This site asks a binder to cover exposed hydrophobic side chains on a set of strands and a neighboring helical face, while also accommodating the charged groups and bare backbone around them. The target is a bacterial HicB-like antitoxin domain-containing protein, from a toxin-antitoxin system, and the binder is a nanobody.

Target sequence: MKIFNYNIFLRPEPEGGYTVFVPSLPGCITYGKDIAEAREMAKDAIGAYLHVLKKEGKSIPTDDQSIVASVQIKSYRGRQEQHQRVYA

Starting nanobody: QVQLVESGGGLVQAGDSLRLSCAASGLTFSTLAMGWFRQAPGREREFVASIDLIVGGTYGTDSVKGRFAISRDNAKNTMYLQMNSLKPEDTAVYYCAAWTRISSTSLQRYWGQGTQVTVSS

Predicted complex (target, then binder):
């Protein structure tokens, strides 16, 4: 048995629910009314996407070795280098 | 800018078939998918089906699986929703949507104006 991992992105929508897309599988986009449904819909959509790739003999991307990380940057108010100084 | 115009809605009886069309303009290579949502009176808008524009996979909700089929005519930039075995609970305004990639992790979603489908028992 081989398990493939795919990172999914869940975007909350104004009408409620989440758009789900799979960055490593362009075009693999679906929707769920809550996070639980979004995960299940993603599994179904990924399965269908992979089926088409296999049928067409195309390579199967995977996120097995991908790393998801976050970095913090300071919300720095733009510093204008505006110095009006008179040298004595 | 993506613009979407639905057509093909109408009044039909339970058991009938109907085909909706969504004419799209302004599609780019960054437009990754299109789909259909629907909204019945007093209910939240719900997802029906989507088609990816990269490999052509189709994905639909359980409630319409086996009855609705989504497809696309690439030459005409038109997406279709073939609805068979219609039931009164399929009555809703049907909306076309498209997703265009802004970045590797960000999408812009576009909507059409909607087309009314009414299924009488």

All structures and effects here are computed predictions, and none has been confirmed by experiment. Numbering runs sequentially along each chain and follows no antibody scheme.

At the start, the nanobody's CDR1 rests on target Ile29, CDR2 spans the Pro26 loop and the helical face, and CDR3 lies across the strands. Framework residues Phe37 and Phe47 meet target Tyr31. Every change is made in the nanobody, and each variant is compared with its parent, the best design up to that point.

The predicted effect of arginine 109 to valine, in CDR3, is detrimental. Arg109 forms salt bridges with target Glu13 and Glu15, which a short, uncharged valine cannot do. The variant has no reliable docked structure, so lost charge pairing is an inferred cause.

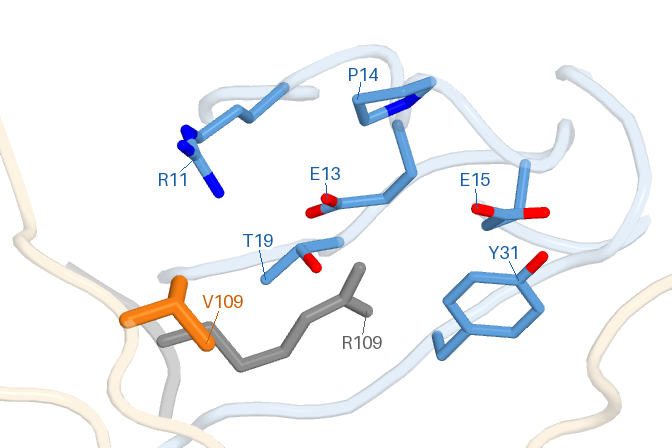
Arginine 109 to valine near target Glu13 and Glu15, with the old side chain gray, the new one orange and target residues blue. Only one of the repeated predictions is pictured each time, with dashes for its possible hydrogen bonds; the text goes by what most predictions agree on, which may be fewer bonds.

On this prediction, isoleucine 54 to valine in CDR2 would make binding about the same. Both side chains lie against target Pro26, so the extra carbon of isoleucine seems to add little. The parent keeps Ile54.

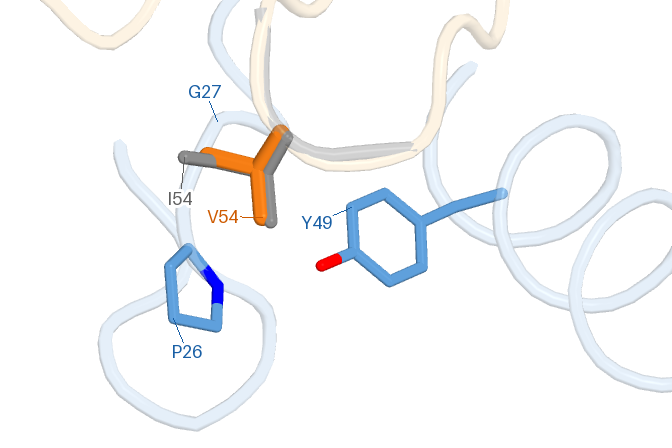
Isoleucine 54 to valine beside target Pro26, Gly27 and Tyr49.

Binding after alanine 33 to serine in CDR1, together with tyrosine 59 to lysine in CDR2, is predicted to be weaker. Ala33 touches target Ile29, and Tyr59 covers target Ala45 and Ala48. Putting a hydroxyl and a charge against those nonpolar groups could be costly, but the pose is uncertain and the two changes cannot be separated.

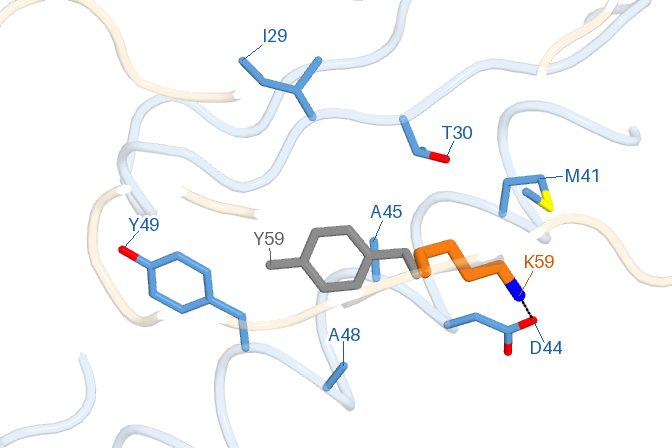
Tyrosine 59 to lysine near target Asp44, Ala45 and Ala48.

If the binder takes valine 55 to serine in CDR2, the complex is expected to be less stable. Val55 nestles against Tyr49 and Val52 on the target's helical face. No trustworthy pose emerges, but a small polar serine would presumably cover that greasy patch poorly.

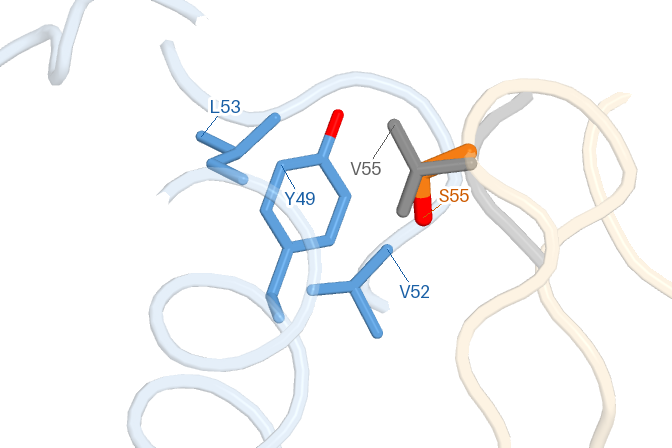
Valine 55 to serine beside target Tyr49, Val52 and Leu53.

The variant combining serine 50 to tyrosine in CDR2 with serine 104 to methionine in CDR3 is predicted to perform worse than the parent. Ser50 hydrogen bonds to the backbone of target Ile29, while Ser104 only grazes target Phe21 and Pro23. A tyrosine may not fit so close to the backbone, although the placement is unreliable and methionine could also contribute.

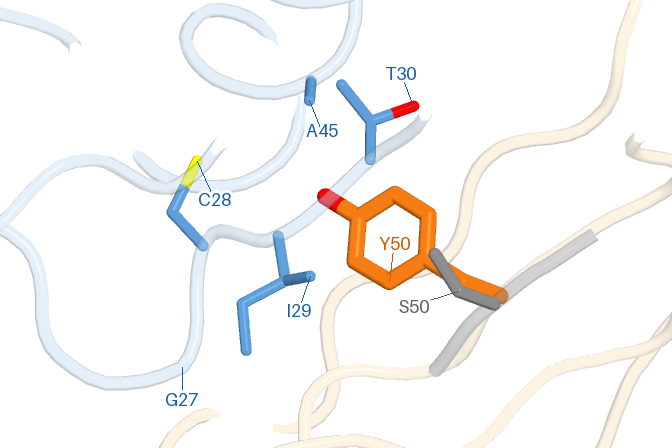
Serine 50 to tyrosine near target Cys28, Ile29 and Thr30.

The computed effect of leucine 32 to phenylalanine, in CDR1, is unfavorable. Leu32 leans on target Ile29. Phenylalanine is also hydrophobic, so its larger, flatter shape is the likelier problem, though there is no dependable structure to check.

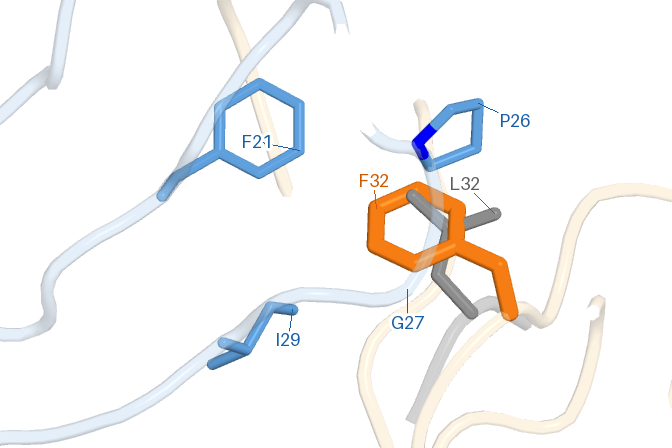
Leucine 32 to phenylalanine near target Gly27 and Ile29.

Serine 50 to aspartate plus aspartate 52 to glycine, both in CDR2, would weaken binding on this prediction. The pair replaces the hydroxyl that bonds to the target's Ile29 backbone with a charge, and removes the side chain lying against target Gly27 and Tyr49. Either could hurt, and the variant cannot be placed with confidence.

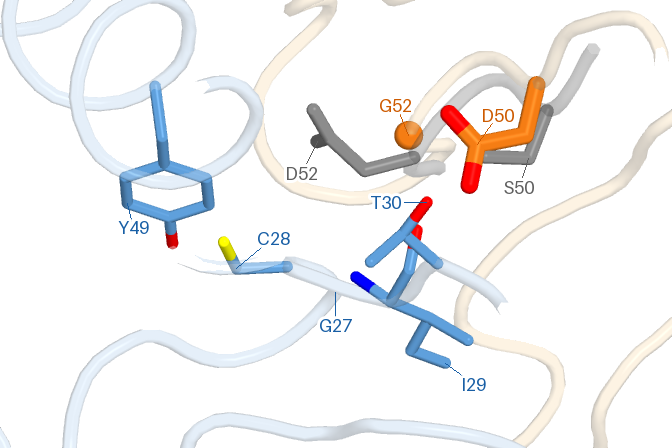
Aspartate 52 to glycine and serine 50 to aspartate near target Gly27, Ile29 and Tyr49.

Predicted binding after arginine 109 to tyrosine is much weaker. Tyrosine has reach and a hydrogen-bonding group, but no positive charge for target Glu13 and Glu15. As with valine, the pose is unresolved, leaving the larger penalty unexplained.

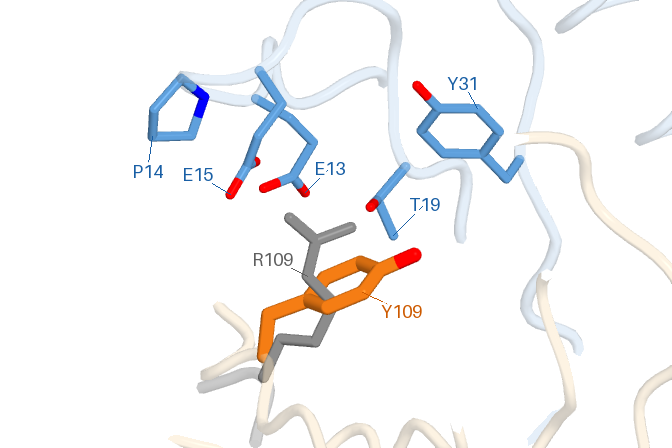
Arginine 109 to tyrosine near target Glu13 and Glu15.

With leucine 32 to tyrosine and, in CDR3, leucine 107 to glycine, the complex is expected to be less stable. Both leucines touch target Ile29, and Leu107 also covers target Phe21 while its backbone bonds to target Arg11. Glycine would give up that cover and loosen the loop, but without a credible pose neither change can be singled out.

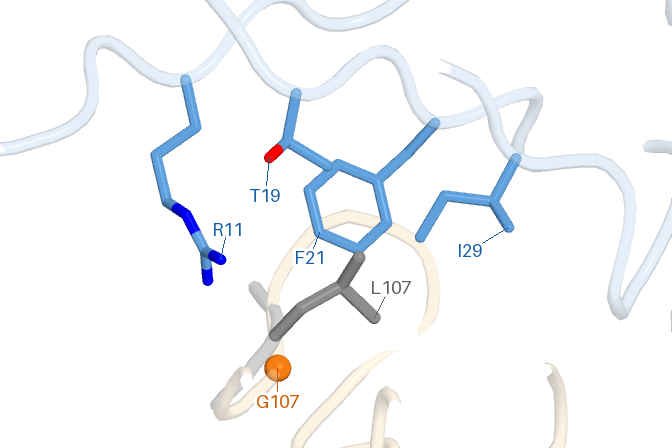
Leucine 107 to glycine near target Arg11, Phe21 and Ile29.

Against the target, the tyrosine 59 to asparagine variant is predicted to outperform the parent. Tyrosine simply rests on target Ala45 and Ala48. Asparagine keeps the Ala45 contact and adds hydrogen bonds to target Thr30 and Asp44, suggesting that a compact amide suits this junction of strand and helix. This variant becomes the parent.

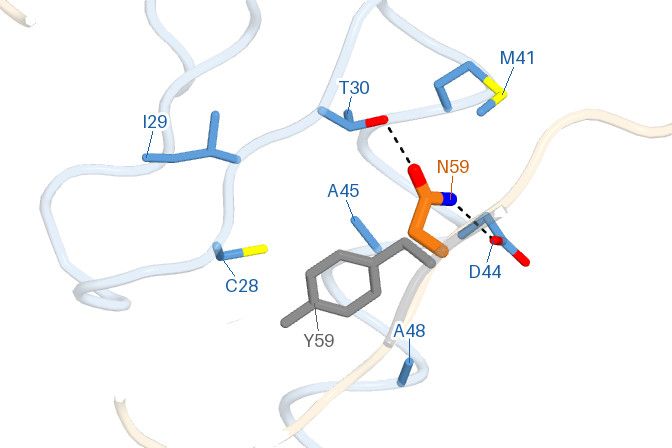
Tyrosine 59 to asparagine among target Thr30, Asp44, Ala45 and Ala48.

The modelled effect of aspartate 52 to asparagine, with serine 106 to aspartate in CDR3, is favorable. Asn52 stays against target Gly27 and Tyr49 and gains hydrogen bonds to the backbone of Pro26 and Gly27. Its amide can donate to carbonyls, which a carboxylate cannot. Asp106 turns a glancing contact with target Arg11 into a salt bridge, while binder Val55 loses touch with target Val52. Either change could account for the gain, and both carry forward.

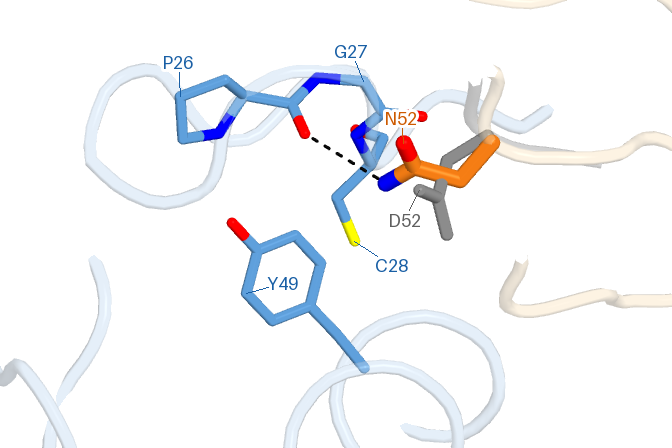
Aspartate 52 to asparagine beside target Pro26, Gly27 and Tyr49.

On this prediction, valine 55 to isoleucine would leave binding essentially unchanged. The longer side chain keeps target Tyr49 and regains target Val52, but that contact alone seems to be worth little. The parent stays as it is.

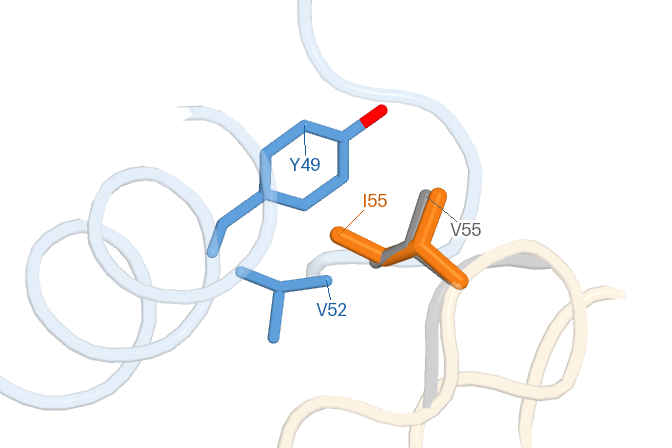
Valine 55 to isoleucine beside target Tyr49 and Val52.

Binding after valine 55 to isoleucine together with glycine 57 to alanine, also in CDR2, is predicted to be stronger. Ile55 again spans target Tyr49 and Val52. Where Gly57 only skims target Val52, the new methyl group settles on target Ala48, and binder Asn52 gives up its Tyr49 contact. Since isoleucine alone is neutral, alanine appears to make the difference, perhaps with isoleucine's help. Both enter the parent.

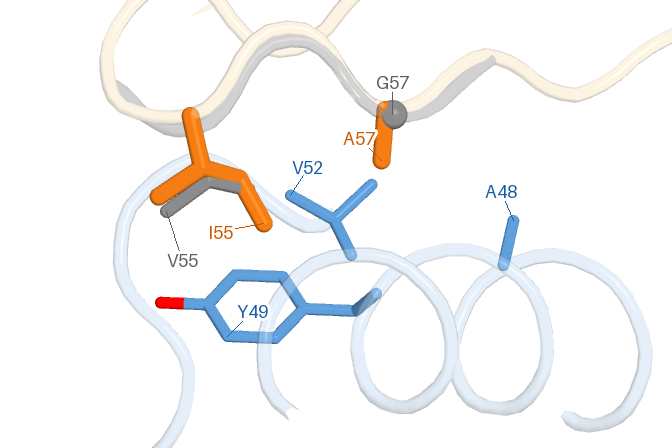
Valine 55 to isoleucine and glycine 57 to alanine against target Ala48, Tyr49 and Val52.

If the binder acquires asparagine 59 to glycine and serine 104 to proline, the complex is expected to be less stable. Glycine loses the hydrogen bonds to target Thr30 and Asp44, and binder Asp62 now sits near Asp44, like charge to like. Pro104 remains peripheral, brushing target Phe21 and Pro23. The contacts point toward position 59, though proline may also constrain CDR3.

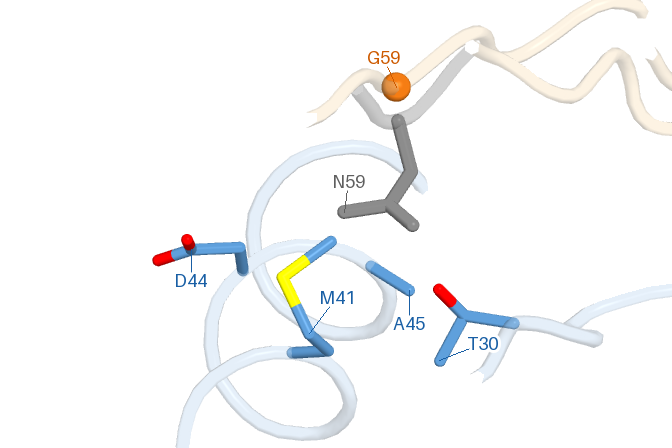
Asparagine 59 to glycine near target Thr30, Asp44 and Ala45.

The leucine 107 to valine variant is predicted to perform on par with the parent. Valine holds on to target Phe21 but no longer reaches Ile29, while binder Trp99 gains a hydrogen bond to target Thr19. The two effects may offset each other, and Leu107 stays.

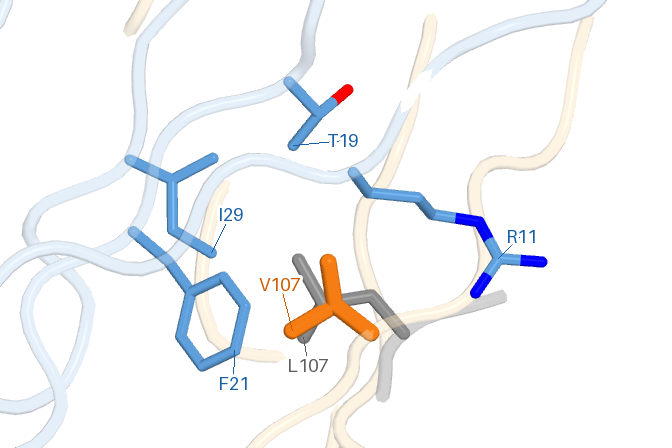
Leucine 107 to valine near target Thr19, Phe21 and Ile29.

The predicted effect of asparagine 59 to tryptophan with arginine 109 to glutamate is severely detrimental. A bulky ring replaces the amide serving target Thr30 and Asp44, and a negative charge replaces the partner of target Glu13 and Glu15. Crowding and repulsion are both plausible, but no convincing pose is found.

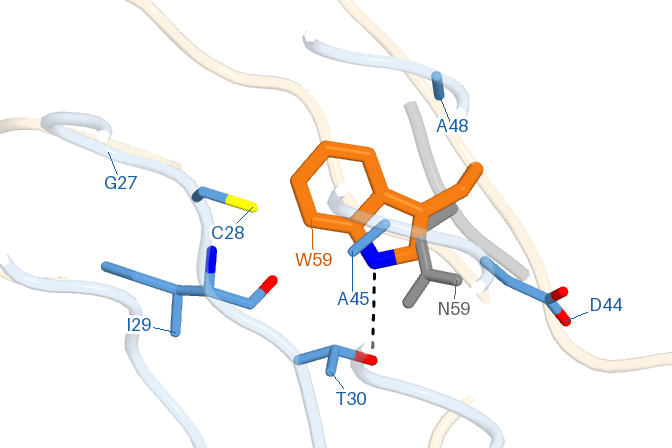
Asparagine 59 to tryptophan near target Thr30, Asp44 and Ala45.

Leucine 32 to serine with asparagine 59 to tyrosine would weaken binding on this prediction. In this parent Leu32 makes only light contact with target Gly27 and Ile29, as does serine. Tyr59 lies against target Asp44 and Ala45 without the amide's hydrogen bonds. Binder Ala57 shifts from target Ala48 to Val52, and binder Asp62 again approaches Asp44. This agrees with the earlier preference for asparagine, although serine may share the cost.

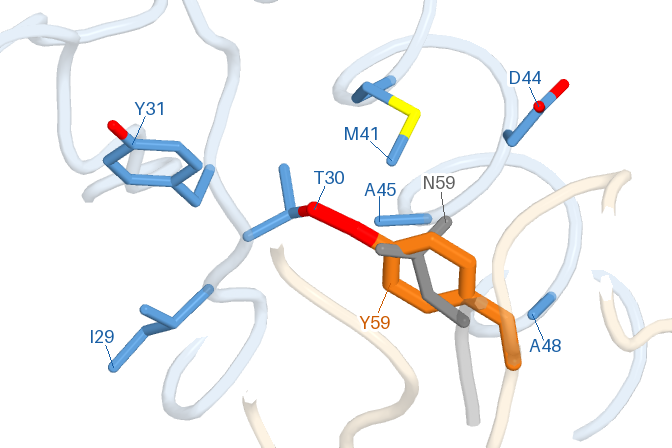
Asparagine 59 to tyrosine near target Thr30, Asp44 and Ala45.

Computed binding after leucine 32 to phenylalanine with arginine 109 to leucine is far weaker. Leu109 still touches target Glu13, but the salt bridges are gone. Phe32 presses on target Gly27, and binder Trp99 picks up a hydrogen bond to target Thr19. The loss fits the other results at both positions, so both changes may contribute.

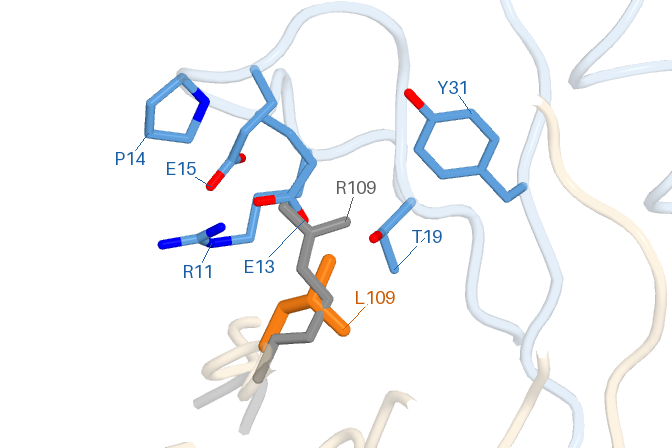
Arginine 109 to leucine near target Glu13 and Glu15.

With leucine 32 to tyrosine alone, the complex is expected to be less stable. The ring sits against target Gly27 in place of leucine's light touch on Gly27 and Ile29. The contacts do not clearly explain the loss, though phenylalanine fares similarly, suggesting that rings fit poorly here.

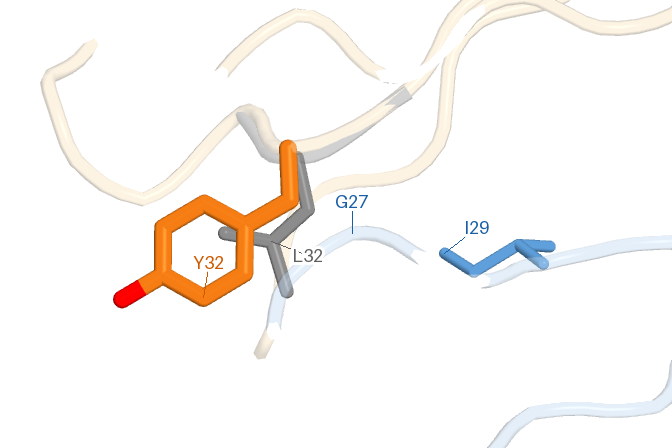
Leucine 32 to tyrosine beside target Gly27 and Ile29.

The best design overall carries aspartate 52 to asparagine, valine 55 to isoleucine, glycine 57 to alanine, tyrosine 59 to asparagine and serine 106 to aspartate. It is predicted to bind far better than the starting nanobody, with a confidently modelled interface.

Final nanobody: QVQLVESGGGLVQAGDSLRLSCAASGLTFSTLAMGWFRQAPGREREFVASINLIIGATNGTDSVKGRFAISRDNAKNTMYLQMNSLKPEDTAVYYCAAWTRISSTDLQRYWGQGTQVTVSS

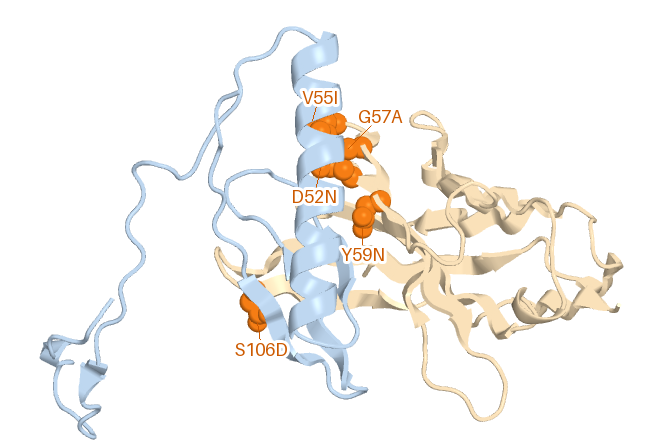
The whole final complex, with the target pale blue, the binder pale orange and side chains that differ from the start as orange spheres.

The predictions favor a binder with a close-fitting nonpolar center. Its Ala33, Trp99 and Leu107 surround target Ile29, with Leu107 also on Phe21, while Phe37 and Phe47 cover Tyr31. Along CDR2, they favor modest aliphatic side chains: isoleucine or valine at 54 for target Pro26, and isoleucine at 55 with alanine at 57 for target Tyr49, Val52 and Ala48. Valine is tolerated at 107.

Where the target offers hydrogen-bonding partners, small polar residues are favored: binder Ser50 for the Ile29 backbone, Asn52 for the Pro26 and Gly27 backbone, and Asn59 for Thr30 and Asp44. Complementary charges complete the interface, above all binder Arg109 against target Glu13 and Glu15, along with Asp106 against Arg11 and framework Lys65 against Asp44. The support for Ser50, Asn52 and Asp106 comes only from paired changes, and the framework contacts are untested.

The predictions argue against losing the positive charge at 109, putting an aromatic ring at 32, placing serine at 55, or trading the amide at 59 for a bulky ring or for no side chain at all.